User: What surface does this nanobody cover on its target, a bacterial DUF6883 domain-containing protein?

Target: MKIPNANKAVIDSEKLHNYILSPVHPVGRFKAAFFKKLGYSTNNWKVLEQDLRNQILSQNVNEVKLTRYGRKFIIKGFLRGPPKKTVQIVTVWAIIKGENIPRFITAYPGE

Starting nanobody: EVQLVESGGGLVQAGGSLRLSCVASGIDSTLIHMAWYRQPPGNERDWVATIFRRKISYADSVKGRFTVSRDNAKNTLYLQMNSLEPEDTATYYCWDEGDDIWGQGTLVTVSS

Here is the predicted structure of the unmutated complex.
């Protein structure tokens, strides 16, 4: 199963720039270090956004969980970064109750 | 439903110790990316510590005194607080990054 309305997904630019890719965020910097090895930094955050849309949202959903806010979708997929290095990542997306559009929540390394 | 419940707070004299627990319900036992924060009275919420998989980091103000640990079988994150100081007085919260949820907090008061 693919995530519903993948082509309309919302990926918050401040979450990518200020959290996921931020080397100074006290919580997010662990993710920033991982993504740096794939060639992503705050300088090219838009490339990560496009790669998440084009490579991850096209893959099958691995899990769907009910939450108090709606549905959470887990996509374990392969991501190829700018230096052509490919790794498995886990991405988390949500569709809020009463909406039909996925929103990017977070990502982290796969096994 | 995902819920976090903190416990273990209380009144302690300076130099004392407390162990906080954060029990997660409705979450798979991964506990991959979680954090402890604290909110001193009248102040904003401050970061205390992060656990991401097997990696742990601490705020400079607590490094060497506080220790995070995790028991995945019990879905519980712990914060061991030693050598407590009056400035450690705060409401302590756990946060689950994957679900973006907070617990209700547990109050720690350190008297001089």
């Amino acid at each position: 199963m693919k995530i519903p309305n993948a082509n309309k997904a919302v990926i918050d630019s401040e979450k990518l720039h200020n959290y996921i890719l931020s080397p100074v965020h006290p919580v997010g910097r662990f993710k920033a270090a991982f993504f740096k090895k794939l060639g992503y930094s705050t300088n090219n955050w838009k490339v990560l956004e496009q790669d998440l849309r084009n490579q991850i949202l096209s893959q099958n959903v691995n899990e769907v969980k009910l939450t108090r806010y709606g549905r959470k979708f887990i996509i374990k997929g392969f991501l190829r970064g700018p230096p052509k290095k490919t790794v498995q990542i886990v991405t988390v997306w949500a569709i809020i109750k009463g909406e039909n559009i996925p929103r990017f929540i977070t990502a982290y390394p796969g096994e | 439903e995902v819920q976090l419940v903190e416990s273990g707070g209380g009144l302690v004299q300076a130099g004392g110790s407390l162990r906080l627990s954060c029990v997660a319900s409705g979450i798979d036992s991964t506990l991959i990316h979680m954090a402890w924060y604290r909110q001193p009275p009248g102040n904003e919420r401050d970061w205390v510590a992060t656990i991401f998989r097997r990696k742990i980091s601490y705020a400079d103000s607590v490094k060497g005194r506080f220790t995070v640990s995790r028991d995945n079988a019990k879905n519980t994150l712990y914060l061991q607080m030693n050598s407590l100081e009056p400035e450690d007085t705060a409401t302590y919260y756990c946060w689950d990054e994957g679900d973006d949820i907070w617990g209700q907090g547990t109050l720690v008061t350190v008297s001089s």

Reply: It covers a loop and helical stretch carrying target Pro26, Val27, Phe30 and Lys31, and strands bearing Lys72, Thr106, Tyr108 and Pro109. The patch mixes hydrophobic side chains with lysines. Numbering is sequential along each chain, without an antibody scheme. All structures and verdicts here come from computed interfaces, not measured affinities.

User: I'm deciding whether to order the p.Phe52Trp/p.Arg53Lys/p.Ile101Gly variant. Does it bind better or worse than the starting design?

Reply: Far worse, by prediction. In binder CDR2, Phe52 originally rests against target Phe30, Tyr108 and Pro109, while Arg53 pairs with target Glu111. CDR3's Ile101 is peripheral. The variant has no reliable modelled placement, so contacts cannot identify the cause.

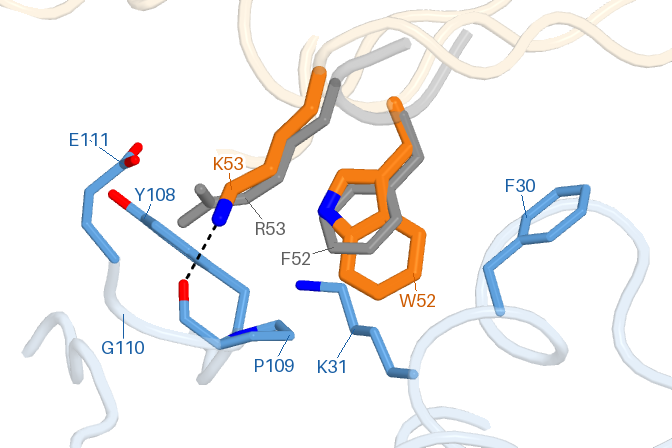
Binder p.Phe52Trp/p.Arg53Lys near target Phe30, Tyr108 and Glu111, with old side chains gray, new ones orange and target residues blue. Here and below, any dashes link polar atoms that lie close in one sampled model; the discussion ignores those that don't recur across predictions.

User: Evaluate p.Ile32Lys/p.His33Trp/p.Ser57His: better binder, worse or equivalent?

Reply: A better predicted binder, and now the current lead. In CDR1, Trp33 gives up histidine's hydrogen bonds but spreads across target Phe30, Lys31 and Tyr108. His57 trades serine's bond to target Arg29 for contact with Phe30. Broader aromatic packing may outweigh Lys32 leaving target Tyr108 and approaching the like-charged Lys65 and Lys72, though no substitution is isolated.

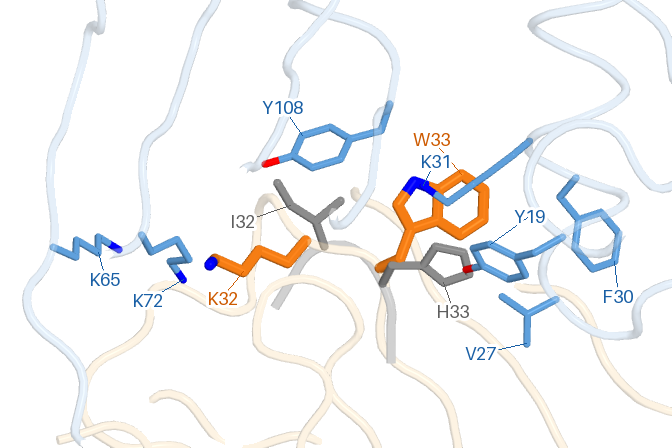
Binder p.Ile32Lys/p.His33Trp near target Phe30, Lys31, Lys65 and Tyr108.

User: What does p.Lys32Leu/p.Phe52Met/p.Arg53Ser do to affinity?

Reply: Predicted affinity falls sharply. Leu32 removes the like-charge pairing and meets target Tyr108, but Met52 shifts from target Tyr108 and Pro109 to Phe30. Ser53 bonds to target Glu111 while losing arginine's hydrogen bonds to the Pro109 and Gly110 backbone. The CDR2 losses plausibly dominate.

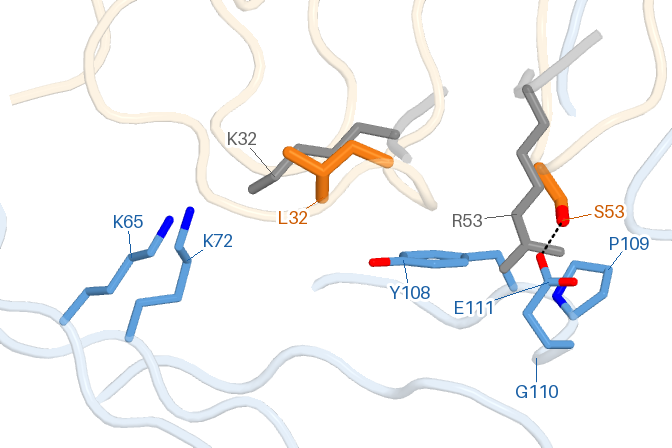
Binder p.Lys32Leu/p.Arg53Ser near target Tyr108, Pro109 and Glu111.

User: Does p.Trp33Ser/p.Trp95Tyr/p.Gly98Tyr compromise recognition?

Reply: Yes, severely in the prediction, with no dependable docked structure. Binder Trp33 loses its broad ring, Trp95 shrinks beside target Val27, and Gly98 gains bulk near target Val92 and Thr106. Lost packing or crowding could be responsible.

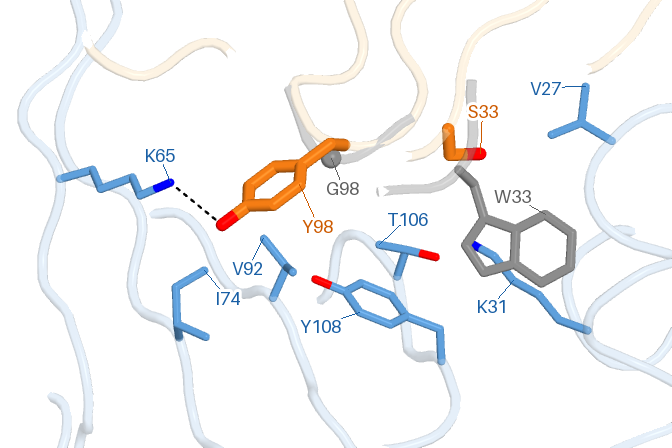
Binder p.Trp33Ser/p.Gly98Tyr near target Val27, Val92 and Tyr108.

User: Describe how p.Ala35Leu/p.Gly98Arg binds compared with the current lead.

Reply: It is expected to bind much more weakly. Leu35 reaches target Val27, which alanine only grazes, but binder Trp95 loses that contact. Arg98 extends over target Ile74, Val92 and Tyr108, bringing positive charge near Lys65. Repulsion or displaced neighbours may cancel the added packing.

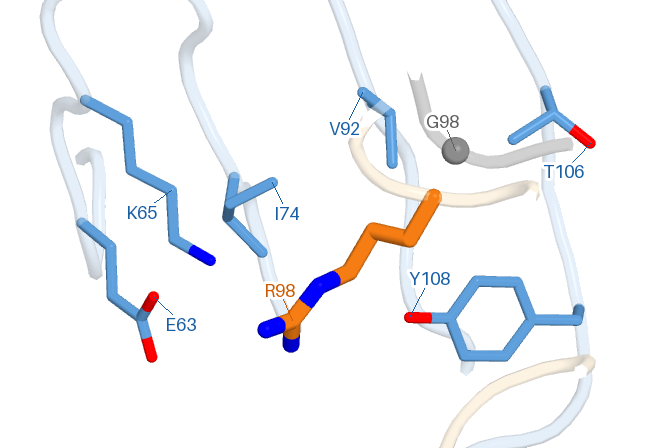
Binder p.Gly98Arg near target Lys65, Ile74, Val92 and Tyr108.

User: Would p.Leu31Phe/p.Arg53Tyr bind better or worse if I ordered it?

Reply: Modelled binding is far worse. Phe31 loses leucine's light touch on target Tyr108 and Glu111. Tyr53 retains the backbone bond to target Pro109 but drops the one to Gly110, and offers no positive charge beside Glu111. Either substitution could contribute.

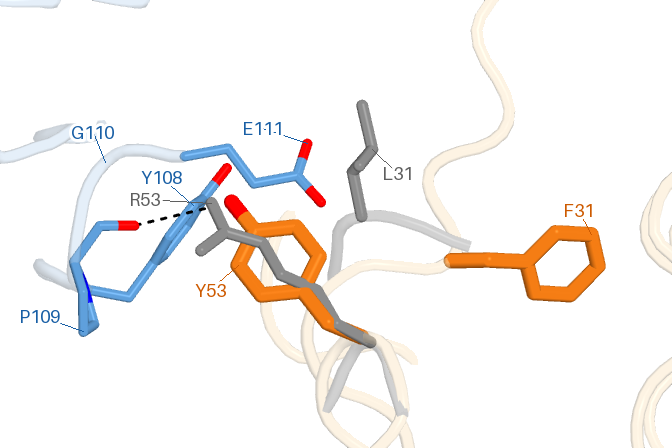
Binder p.Leu31Phe/p.Arg53Tyr near target Tyr108, Gly110 and Glu111.

User: Is p.Leu31Val alone better, worse or equivalent?

Reply: A worse predicted binder. Valine still brushes target Tyr108 but no longer Glu111. That small difference hardly explains the drop; leucine may help shape CDR1.

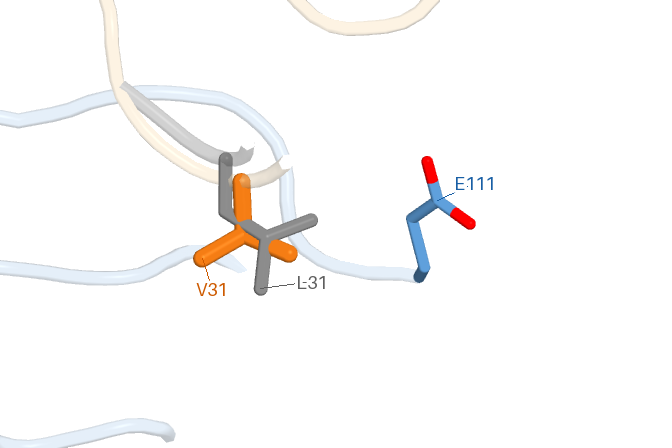
Binder p.Leu31Val near target Glu111.

User: Evaluate the effect of p.Lys32Asn/p.Phe52Tyr on affinity.

Reply: Computed affinity decreases greatly. Asn32 removes the charge near target Lys65 and Lys72. Tyr52 stays against target Tyr108 and hydrogen-bonds to the Pro109 backbone, while binder Arg53 loses its own bond there. The new hydroxyl may compete with arginine.

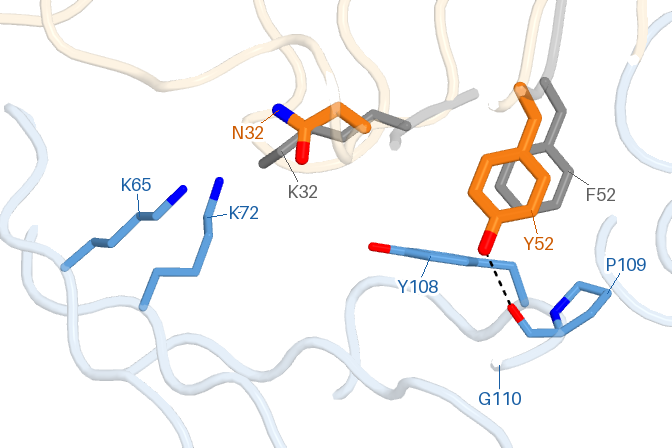
Binder p.Lys32Asn/p.Phe52Tyr near target Lys65, Tyr108 and Pro109.

User: Is recognition compromised by p.Glu97Ser/p.Asp99Glu?

Reply: Yes, predicted recognition suffers badly, and the placement is uncertain. In the current lead's CDR3, Glu97 bonds to target Tyr19 and Thr106 and pairs with Lys31, while Asp99 pairs with target Lys72. Serine cannot form a salt bridge, and the longer Glu99 may misplace its charge.

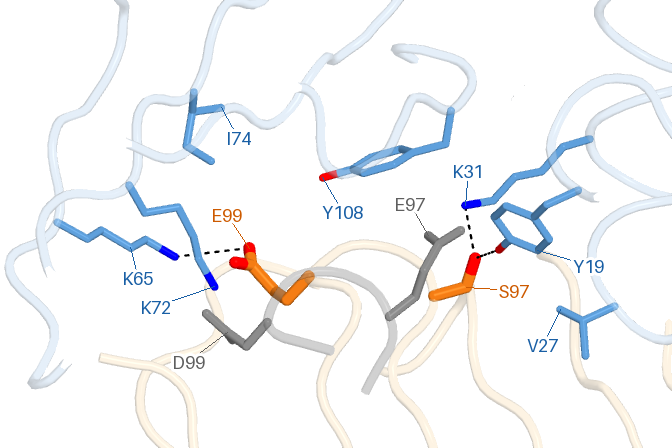
Binder p.Glu97Ser/p.Asp99Glu near target Tyr19, Lys31 and Lys72.

User: How does p.Thr30Val/p.Glu97Asp bind relative to the current lead?

Reply: More tightly, as modelled, so it becomes the current lead. Binder position 30 makes no lasting contact with either side chain. Asp97 keeps glutamate's bonds to target Tyr19, Thr106 and Lys31 on a shorter arm. Binder Trp95 now meets target Tyr19, Asp100 pairs with target Lys15, and Lys32 escapes its like-charged neighbours. CDR3 may sit more snugly, but the substitutions share the credit.

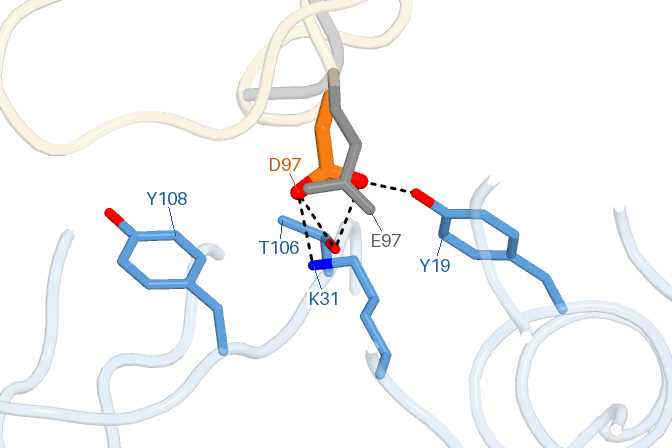
Binder p.Glu97Asp near target Tyr19, Lys31 and Thr106.

User: I'm considering ordering p.Asp28Lys/p.Asp100Tyr. Better or worse?

Reply: Neither; predicted binding is about the same, and the current lead stays. Lys28 loses aspartate's marginal contact with target Lys65. Tyr100 replaces the salt bridge to target Lys15 with packing against Lys15 and Tyr19, possibly an even exchange.

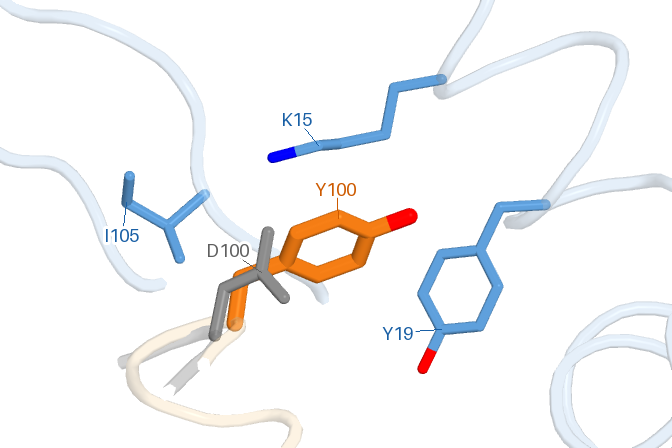
Binder p.Asp100Tyr near target Lys15 and Tyr19.

User: Evaluate p.Gly98Ala: better, worse or equivalent?

Reply: Better by prediction, and it is carried forward as the current lead. Like glycine, alanine only skims target Lys72, Val92, Ile105 and Thr106, though binder Val30 now touches target Lys65. Local contacts don't explain the gain. A methyl group might steady CDR3 or fill a gap too small for tyrosine or arginine.

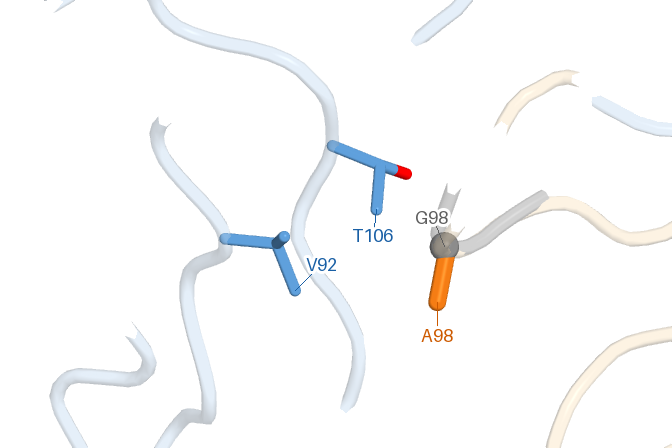
Binder p.Gly98Ala near target Val92 and Thr106.

User: How does p.His57Gly affect affinity?

Reply: Predicted affinity decreases. Removing this CDR2 ring leaves almost no contact between the position and target Phe30, and binder Trp95 also loses target Val27. As a lone substitution, it suggests that histidine's cover over Phe30 is useful, although glycine's flexibility could also matter.

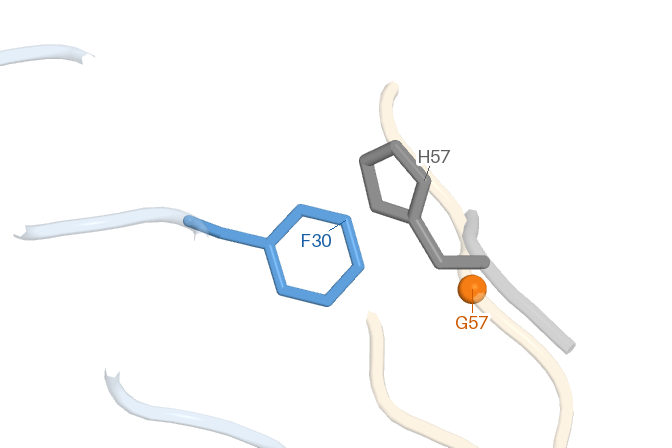
Binder p.His57Gly near target Phe30.

User: Does p.Trp33Asp/p.Asp97Thr compromise recognition?

Reply: Yes, heavily in the model. Asp33 abandons tryptophan's packing against target Val27, Phe30 and Lys31, scarcely reaching Tyr108. Thr97 meets target Val27 and makes a backbone bond to Lys31, but loses the salt bridge and the bonds to Tyr19 and Thr106. Both hydrophobic and polar anchoring appear to suffer.

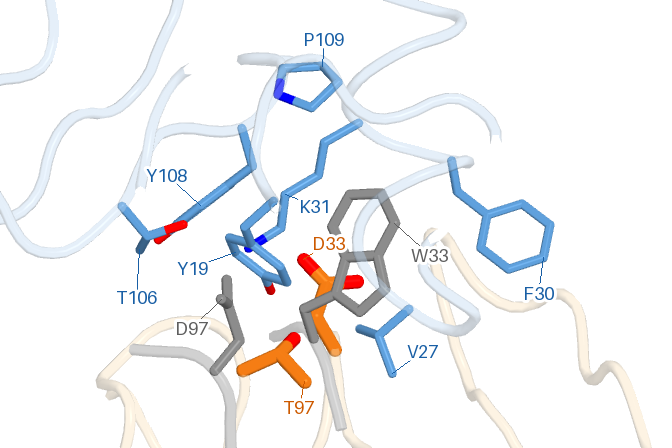
Binder p.Trp33Asp/p.Asp97Thr near target Tyr19, Phe30, Lys31 and Tyr108.

User: Describe how p.Asp28Thr/p.Val30Glu/p.His57Gly binds against the current lead.

Reply: More weakly, by prediction. Binder Asp28 and Val30 both lean on target Lys65; Thr28 hardly does, and Glu30 finds no stable partner despite its complementary charge. Gly57 again uncovers target Phe30, which alone could account for the decline.

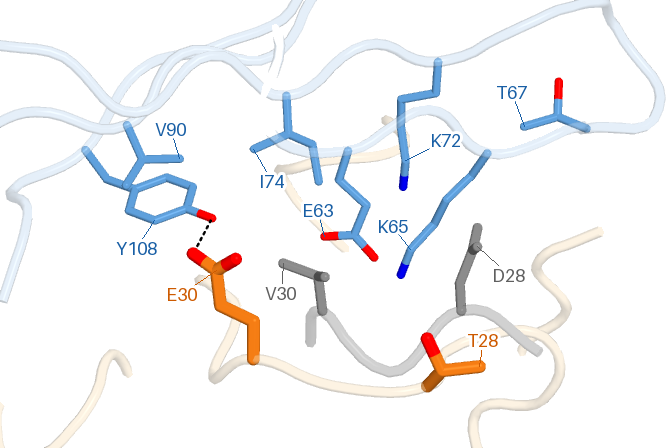
Binder p.Asp28Thr/p.Val30Glu near target Lys65 and Lys72.

User: If I order p.Asp28Asn/p.Val30Glu/p.Trp33Ala, should I expect better or worse binding?

Reply: Predicted binding is worse. Asn28 and Glu30 let go of target Lys65, and Ala33 retains only a trace of tryptophan's contact, at target Val27. Binder Arg53 also loses its bonds to the target backbone. Binder Leu31 gains contact with target Tyr108, Gly110 and Glu111, perhaps compensating partly.

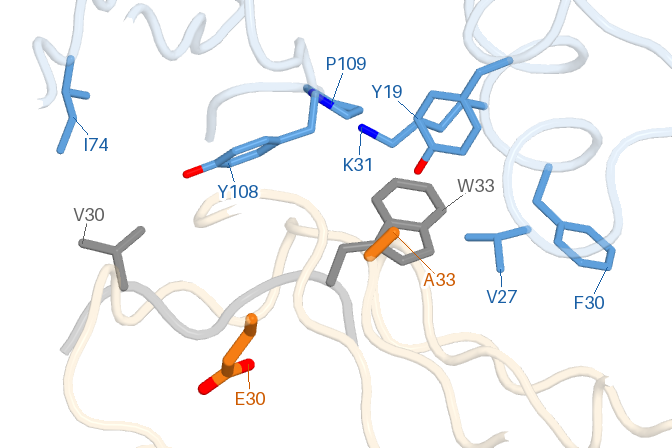
Binder p.Val30Glu/p.Trp33Ala near target Val27, Phe30 and Tyr108.

User: Is p.Asp28Glu/p.Trp33Phe/p.Arg53Leu a better, worse or equivalent binder?

Reply: A much worse predicted binder. Glu28 loosens contact with target Lys65. Phe33 keeps target Val27 and Lys31 but misses Phe30 and Tyr108, suggesting that the smaller ring cannot span the patch. Leu53 can reproduce neither arginine's backbone bonds nor its salt bridge to target Glu111.

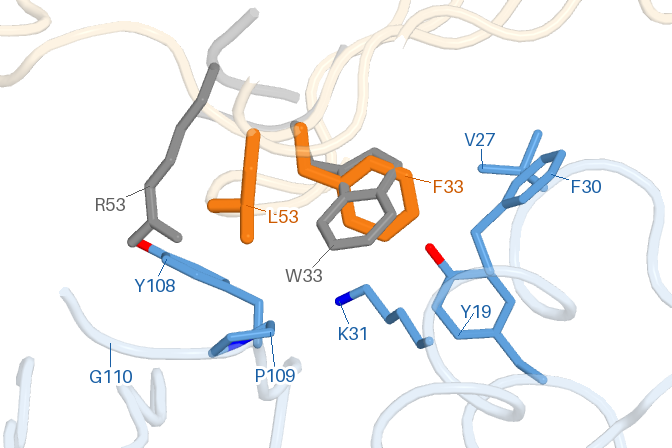
Binder p.Trp33Phe/p.Arg53Leu near target Phe30, Tyr108 and Pro109.

User: What is the effect of p.Ser29Thr/p.Arg53Lys/p.Asp97Glu on affinity?

Reply: Modelled affinity drops steeply. Thr29 loses serine's faint contact with target Lys65. Lys53 keeps target Glu111 and the Gly110 backbone but loses Pro109, and Glu97 retains aspartate's polar partners. Binder Asp28 and Val30 also leave target Lys65, while Lys32 approaches it. Preserving charge evidently isn't enough; side-chain shape probably matters too.

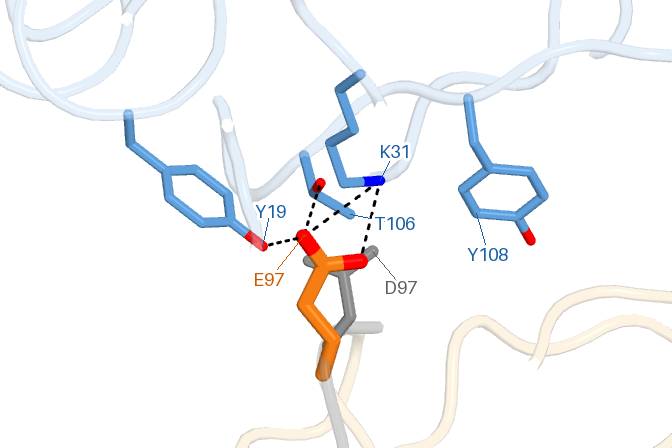
Binder p.Asp97Glu near target Tyr19, Lys31 and Thr106.

User: Which design comes out best overall?

Reply: The one carrying p.Thr30Val/p.Ile32Lys/p.His33Trp/p.Ser57His/p.Glu97Asp/p.Gly98Ala. It is predicted to bind far better than the start, with a confidently modelled interface.

Final nanobody: EVQLVESGGGLVQAGGSLRLSCVASGIDSVLKWMAWYRQPPGNERDWVATIFRRKIHYADSVKGRFTVSRDNAKNTLYLQMNSLEPEDTATYYCWDDADDIWGQGTLVTVSS

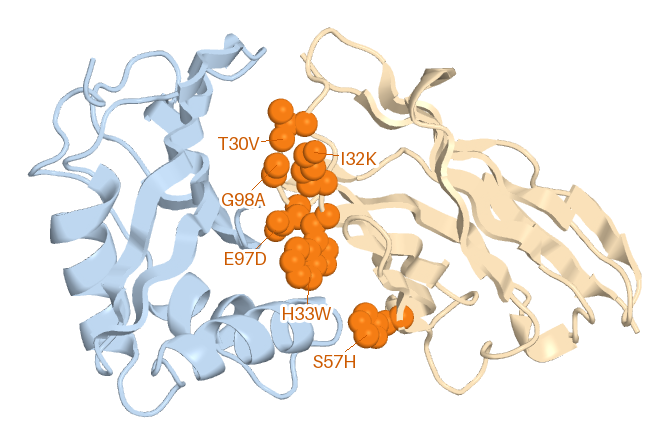
The final complex, with the target pale blue, the binder pale orange and side chains differing from the start as orange spheres.

User: What does this target want from a binder?

Reply: The predictions favor aromatic cover over its hydrophobic patch: binder Trp33 across target Val27, Phe30, Lys31 and Tyr108, supported by His57 at Phe30, Phe52 at Tyr108 and Pro109, and Trp95 at Tyr19 and Val27.

Around that patch, they favor binder Arg53 for target Glu111 and the adjacent backbone, a short acid at binder 97 for target Tyr19, Lys31 and Thr106, and binder Asp99 opposite target Lys72. Binder 98 suits alanine and binder 31 leucine, while 100 appears more tolerant.

They disfavor shrinking binder 33, replacing Phe52 or Arg53, removing the acid at 97, putting glycine at 57, or adding large side chains at 98. Only the preferences at 31, 57 and alanine at 98 rest on single substitutions; the others are inferred from combined variants.